Scientist: The target is a GYD domain-containing protein from Hyphomicrobiales: MSKYLITGTTTPEFASAMLSKPQNRFDVAKPFFDQVGVEIIEIFYTSGSAPNMFMICSGDSDAKVEALTNITYATGTYRDLSWSRIYSAQEYKEMFEYGHKIMDGYVSALAASEG

The starting minibinder is: SLERERRRLERELARERRELARLLKEAARLAKGFLDAYAEIQEEFGDSPEGEARKDAAVRSFLAQSKEVLSKMKAQYDRIEAVRAQLAEVDARS

The predicted pose of the binder on its target:
Amino acid sequence: MSKYLITGTTTPEFASAMLSKPQNRFDVAKPFFDQVGVEIIEIFYTSGSAPNMFMICSGDSDAKVEALTNITYATGTYRDLSWSRIYSAQEYKEMFEYGHKIMDGYVSALAASEG
Amino acid sequence: SLERERRRLERELARERRELARLLKEAARLAKGFLDAYAEIQEEFGDSPEGEARKDAAVRSFLAQSKEVLSKMKAQYDRIEAVRAQLAEVDARS
């Protein structure tokens, strides 16, 4: 399972709707994400400027996360919305440990040409 | 004049907002069609290998169908923000 960060900027229409009928967006979005097999871990909003929404979710398909991002964008609640894969500090270290192990065998084009 | 410039920008903003509304309706139709298709596959095939393959195909079809309209929406939001910035500048000078 991979972790994803979805980042967005809410529209004025979103703010207006939330003032008219306040709701917990985690509870409302959860069934749609679950339907496609993506688990919402948490949603955060900031009191600052754009971007002001951050969601952490878990899934096994980049395409499904993209589809859910597109569906969310289609509602007009965000003027921008995107996602990225995210890694723990330990996972990130492991990526560099692999690079470290293999770099001794690498011969740059410059080094190879010097004979 | 500043008043003529403001009215021109207000008309432009109205046109750009109408186009965004049209794009949102198209995107919503595509999204609903996908969710309905996905749910139908789940009901008929469940989590079987056939079901999973059909769900994957539905996801990829939706991504292909929606790509252009969503790209246009992103551009439309940028155009609207540019006009809003120009109106704010005119208002600050008036």
């Amino acid at each position: 399972m991979s972790k994803y960060l979805i980042t967005g900027t809410t529209t004025p229409e979103f703010a207006s709707a939330m003032l008219s009928k306040p709701q917990n967006r985690f509870d409302v979005a959860k069934p749609f994400f679950d339907q496609v097999g993506v688990e919402i871990i948490e949603i955060f909003y900031t009191s600052g400027s754009a971007p002001n929404m951050f969601m952490i979710c878990s899934g096994d398909s980049d395409a499904k996360v993209e589809a859910l991002t597109n569906i969310t964008y289609a509602t007009g609640t965000y003027r921008d919305l995107s996602w990225s894969r995210i890694y723990s500090a330990q996972e990130y270290k492991e990526m560099f440990e692999y690079g470290h192990k293999i770099m001794d065998g690498y011969v740059s084009a410059l080094a190879a040409s010097e004979g | 004049s500043l008043e003529r410039e403001r009215r021109r920008l207000e008309r432009e903003l109205a046109r750009e907002r109408r186009e965004l509304a049209r794009l949102l309706k198209e995107a919503a139709r595509l999204a609903k069609g996908f969710l309905d298709a996905y749910a139908e596959i789940q009901e008929e095939f469940g989590d079987s290998p056939e079901g999973e393959a059909r769900k994957d195909a539905a996801v990829r079809s939706f991504l292909a169908q929606s790509k252009e309209v969503l790209s246009k929406m992103k551009a439309q939001y940028d155009r609207i923000e540019a006009v809003r910035a120009q109106l704010a500048e005119v208002d600050a000078r008036s």

Colleague: All structures here are computed rather than measured, as is every verdict on whether binding rises, falls or holds.

Scientist: The first candidate is E81D, in the binder's second helix, where glutamate grazes target R79. Would dropping it mean missing a better binder?

Colleague: Yes, it's predicted to bind better and becomes the incumbent. D81 forms a salt bridge with target R79, as does binder D78. The shorter side chain probably positions its charge better.

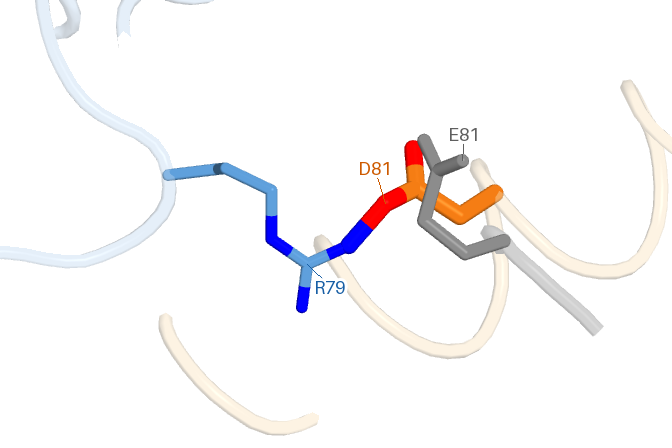
E81D beside target R79, with the old side chain gray, the new one orange and target residues blue. Each close-up shows one of several predicted models, with close polar atoms joined by dashes; a bond that most other predictions lack is treated as absent in the text.

Scientist: Next come L24S and L63I together. L24, in the first helix, brushes target Y73 through G76; L63, in the second, rests on target A63, E66 and A67. Is this a worse binder than the incumbent?

Colleague: No, predicted binding improves, so both carry forward. S24 hydrogen-bonds to the backbone of target A74, and binder Y77 to that of target G76. I63 keeps leucine's partners. This pairing can't separate the credit.

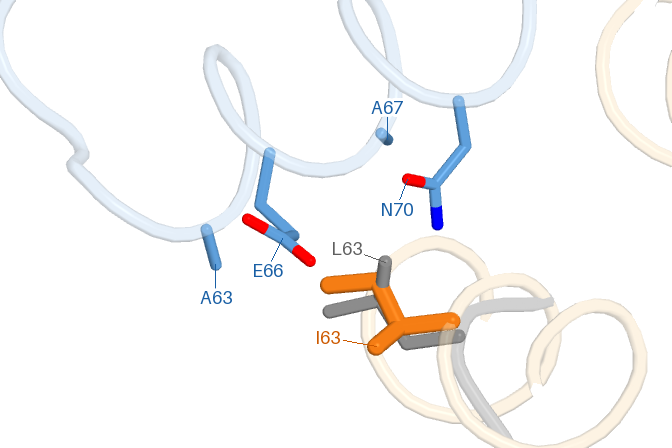
L63I with target A63, E66, A67 and N70.

Scientist: Binder L35 packs against target F32 and I71, with a backbone hydrogen bond to target Q35. Is L35F worth pursuing?

Colleague: No, predicted binding is far worse. F35 adds target V36 but loses that bond, while binder F34 leaves target A67 and binder S66 loses its bond to target N70. The ring may be too bulky, displacing both helices.

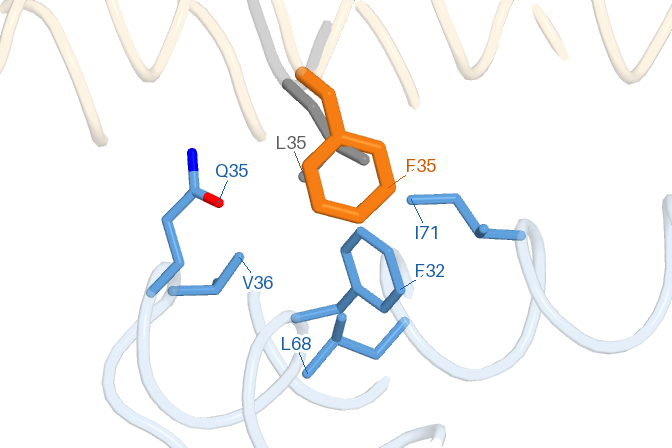
L35F among target F32, Q35, V36 and I71.

Scientist: Binder A27 sits against target A74. Would A27L bind less well than the incumbent?

Colleague: Yes, far less well in the predictions, which find no reliable binding arrangement. Two facing alanines presumably leave no room for leucine.

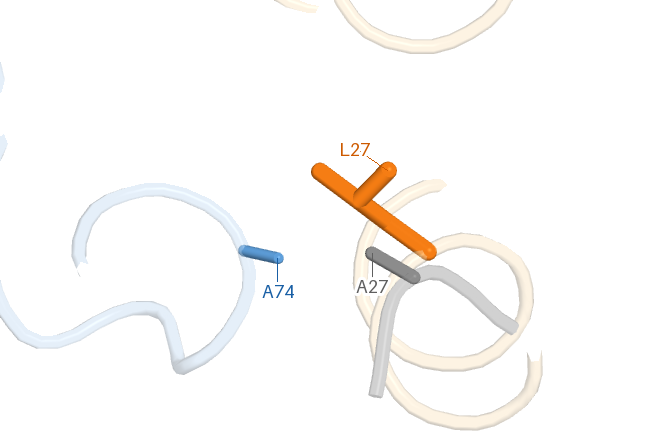
A27L beside target A74.

Scientist: S24L restores leucine where serine bonds to the backbone of target A74. If I drop it, do I miss a better binder?

Colleague: No, predicted binding is about the same, so serine stays. L24 only skims target A74, T75 and G76, and binder Y77 loses its bond to G76. Those bonds look dispensable, suggesting I63 mattered more in the earlier pair.

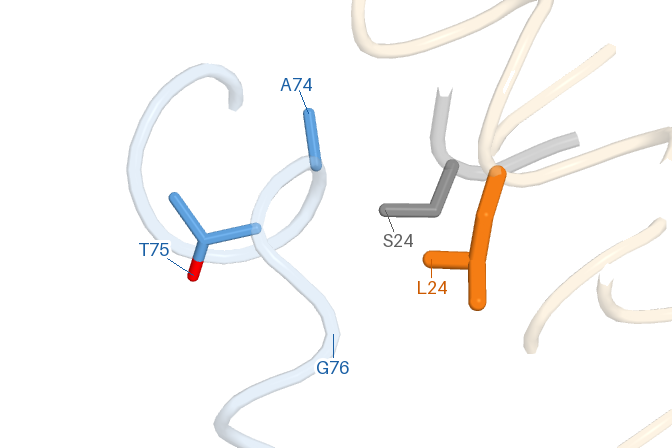
S24L with target A74, T75 and G76.

Scientist: Binder S66 hydrogen-bonds to target N70. Does S66N make a worse binder?

Colleague: Yes, it's predicted to be worse. N66 hardly reaches N70, and binder K74 loses a salt bridge with target D80. Asparagine can hydrogen-bond too, but its geometry apparently suits this spot less.

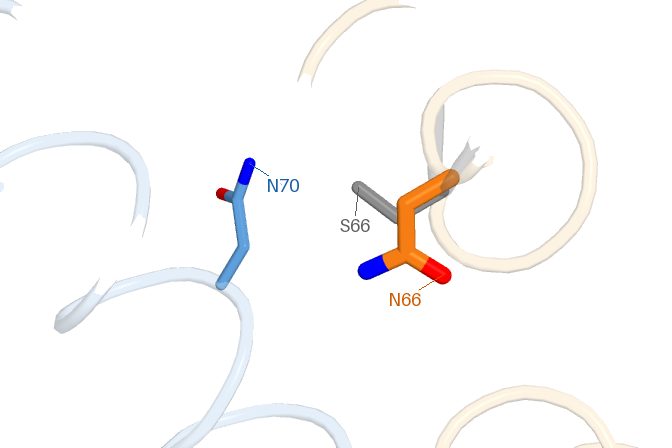
S66N beside target N70.

Scientist: Consider S24E with V59D. S24 bonds to target A74, and binder V59 packs against target A63 and K64. Worth pursuing?

Colleague: No, the computed result is far worse, with no trustworthy complex. Burying aspartate in valine's place could be costly even near a lysine, but either substitution might be responsible.

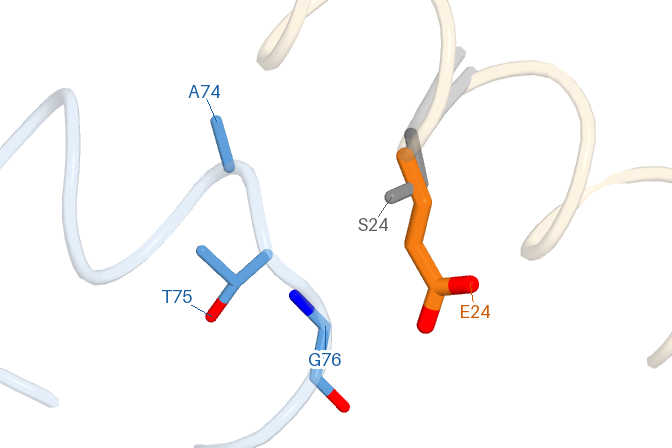
S24E, laid onto the earlier design's pose, with target A74, T75 and G76.

Scientist: Binder L70 lies against target N70 and Y73. Would L70I bind less well?

Colleague: No, it's expected to bind about as well, and the incumbent stands. Isoleucine keeps both partners, probably because it offers similar hydrophobic bulk. Binder K74 trades its salt bridge with target D80 for packing on target Y73.

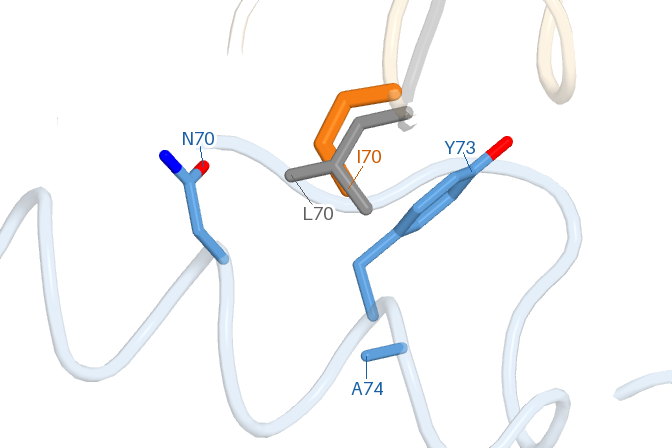
L70I with target N70, Y73 and A74.

Scientist: Binder Y38 touches target V36. Would leaving Y38F off the panel cost me a better binder?

Colleague: No, modelled binding is about level, so tyrosine stays. F38 contacts target Q35 and V36, suggesting the hydroxyl contributes little.

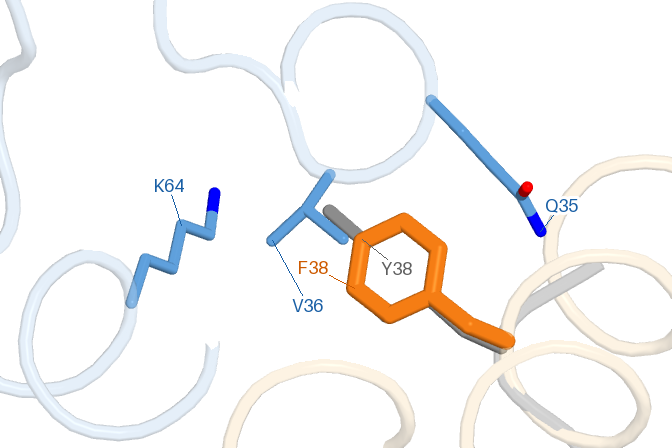
Y38F with target Q35, V36 and K64.

Scientist: Now A27I with S66P, changing the alanine against target A74 and the serine bonded to target N70. Is that worse than the incumbent?

Colleague: Yes, far worse by prediction, and no convincing docking emerges. Isoleucine may crowd the site as leucine seemed to, while proline disrupts helices and lacks serine's hydroxyl. Either could suffice.

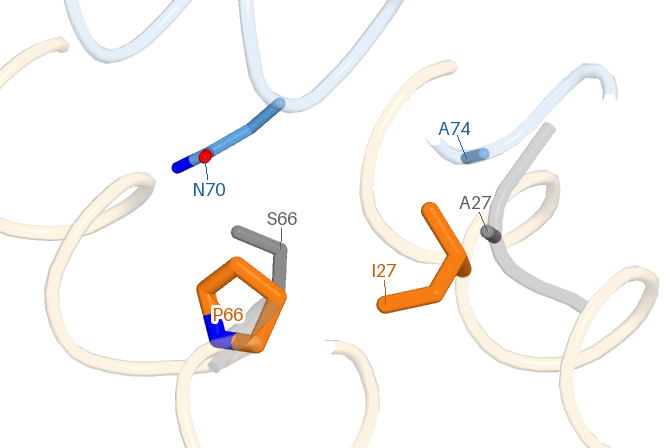
A27I and S66P with target N70 and A74.

Scientist: Binder Y77 contacts target T11, Y73, Y78 and R79, and bonds to the backbone of target G76. Is Y77H worth pursuing?

Colleague: Yes, it's predicted to bind better and becomes the incumbent. H77 hydrogen-bonds to the backbone of target Y78 and still lies against R79, while binder M73 gains contact with target A74. Although it touches less, the smaller polar ring may fit this loop more comfortably.

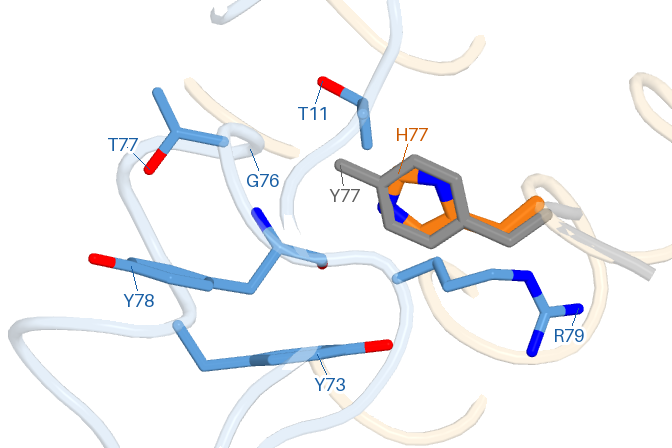
Y77H with target T11, Y73, G76, Y78 and R79.

Scientist: Binder F34 covers target V36, A67 and I71. Would F34M bind less well?

Colleague: No, about as well in the model, so F34 remains. Methionine only brushes A67 and I71, while binder R60 picks up target A63. The contacts don't clearly explain why so little changes.

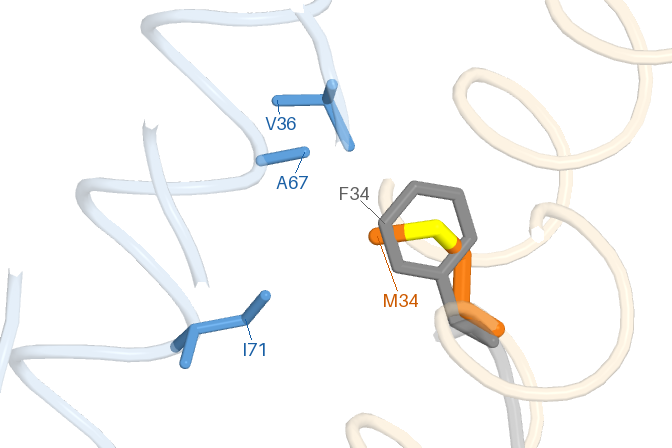
F34M with target V36, A67 and I71.

Scientist: I'm tempted to drop D78L, which replaces a binder aspartate paired with target R79. Would I miss a better binder?

Colleague: No, predicted binding holds about steady, and aspartate stays. L78 makes no lasting contact, binder K74 loses its bridge to target D80, and binder S24 gains a bond to target T75's backbone. Perhaps D81 is partner enough for R79.

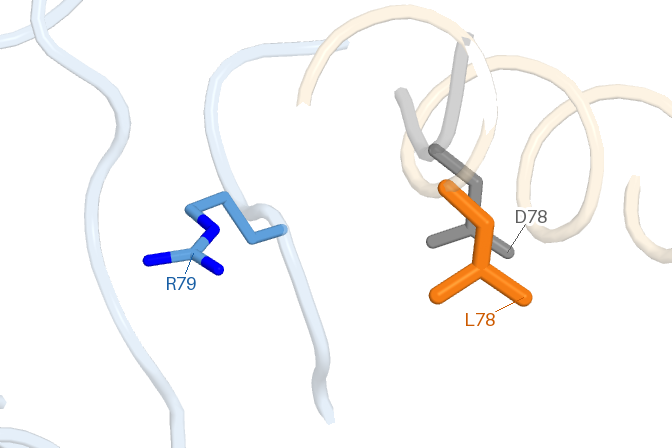
D78L beside target R79.

Scientist: Take Y38A with F62L. Binder Y38 touches target V36, and binder F62 spans target A67, N70 and I71. Is the result a worse binder?

Colleague: Yes, predicted binding falls sharply. A38 has no stable contact, L62 keeps only I71, and binder F34 loses target V36 and A67. Shrinking both aromatics probably leaves the hydrophobic patch underfilled, though their shares are unknown.

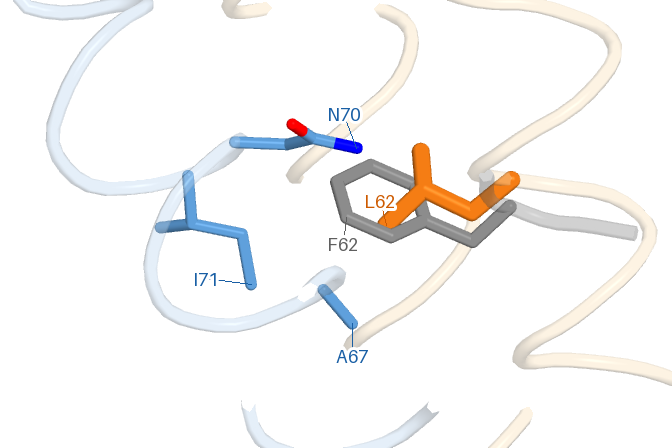
F62L with target A67, N70 and I71.

Scientist: Binder I63 rests on target A63, E66 and A67. Is I63K worth pursuing?

Colleague: No, it's predicted to be far worse, with no dependable bound structure. Despite the nearby glutamate, the two alanines likely need a nonpolar partner.

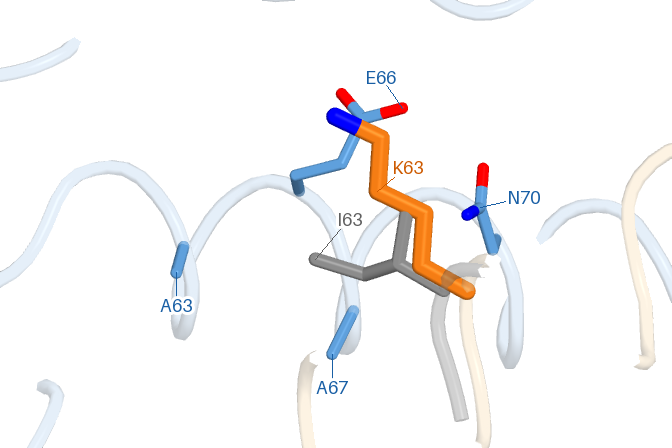
I63K with target A63, E66, A67 and N70.

Scientist: Binder A75 has no consistent target contact. Would A75E bind less well?

Colleague: No, about as well computationally, and it isn't adopted. Glutamate finds no partner either, probably because this position lies outside the interface. Binder F34 loses target V36 without apparent cost.

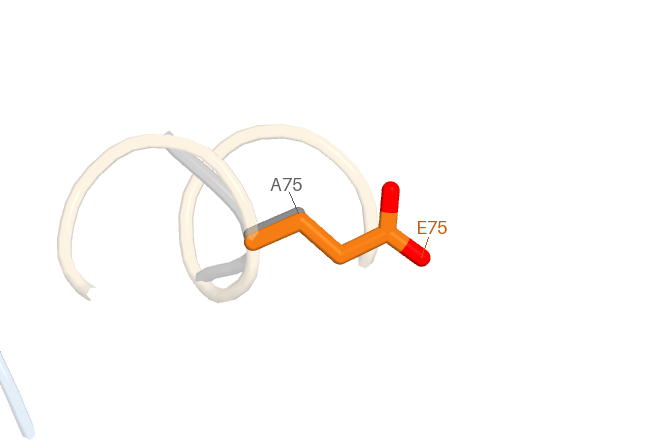
A75E, with no target residue close enough to draw.

Scientist: What about S24K with L35E? Serine bonds to target A74; leucine contacts target F32, Q35 and I71. Would dropping this candidate forfeit a better binder?

Colleague: No, its predicted binding is far worse. K24 leans on target G76 without serine's bond, E35 retains only F32, and binder R17 loses its salt bridge with target E13. A charge in leucine's hydrophobic site is a plausible cause, but both substitutions may contribute.

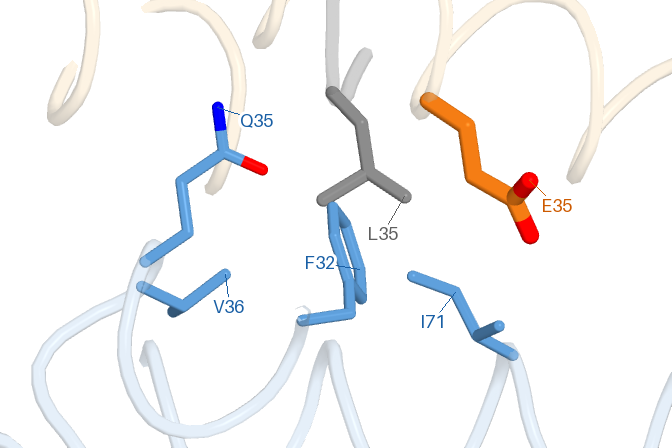
L35E among target F32, Q35, V36 and I71.

Scientist: And S24K with L70I? S24 has its bond to target A74, and L70 now touches target N70, Y73 and A74. Is this worse than the incumbent?

Colleague: Yes, it's predicted to bind worse. K24 again settles on target G76, I70 loses A74, and binder K74 loses its bridge to target D80. L70I alone was neutral on an earlier incumbent, which points to lysine. The steeper decline with L35E then suggests that glutamate did additional harm.

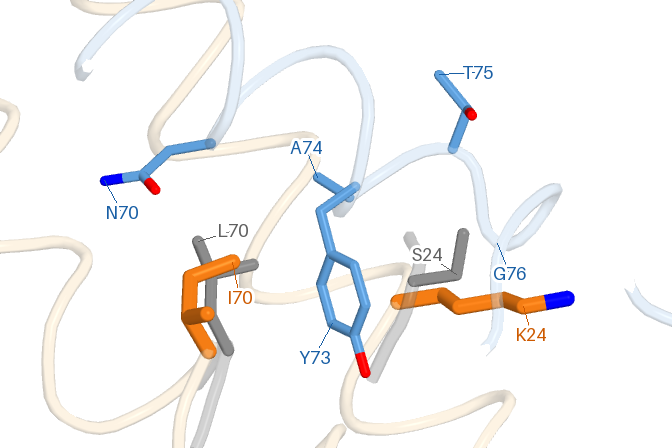
L70I and S24K with target N70, Y73, A74, T75 and G76.

Scientist: Which design comes out best overall?

Colleague: The one carrying L24S, L63I, Y77H and E81D, predicted to bind far better than the start, with a confidently modelled interface: SLERERRRLERELARERRELARLSKEAARLAKGFLDAYAEIQEEFGDSPEGEARKDAAVRSFIAQSKEVLSKMKAQHDRIDAVRAQLAEVDARS

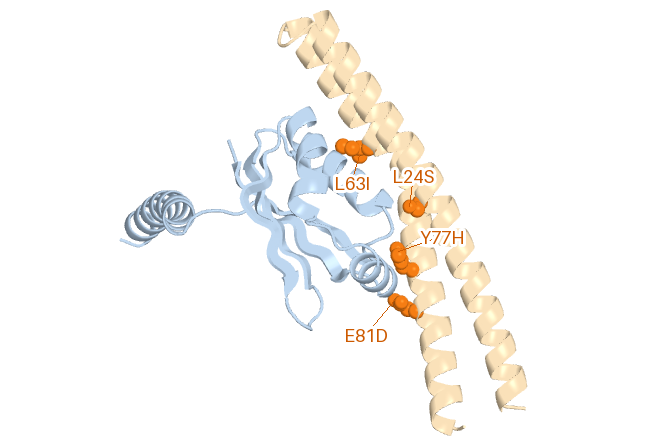
The final complex, with the target pale blue, the binder pale orange and the side chains that differ from the start as orange spheres.

Scientist: So what does this target want from a binder?

Colleague: The predictions favor close hydrophobic packing along the target helix from A63 to A74 and against target F32 and V36. On the binder, that means small alanine at 27, leucine at 35, isoleucine at 63 and probably valine at 59. Aromatics at 38 and 62 seem worth keeping, though they were only removed together. Methionine is tolerated at 34, phenylalanine at 38 and isoleucine at 70.

Among the binder's polar contacts, they favor serine at 66 for target N70, histidine at 77 for target Y78's backbone, and aspartate at 81 for target R79. Position 24 accepts serine or leucine, while 75 and 78 appear forgiving.

They disfavor extra bulk at binder positions 27 and 35, asparagine at 66 and lysine at 63. On the weaker evidence of paired substitutions, they also argue against charges at 24, 35 and 59, and proline at 66.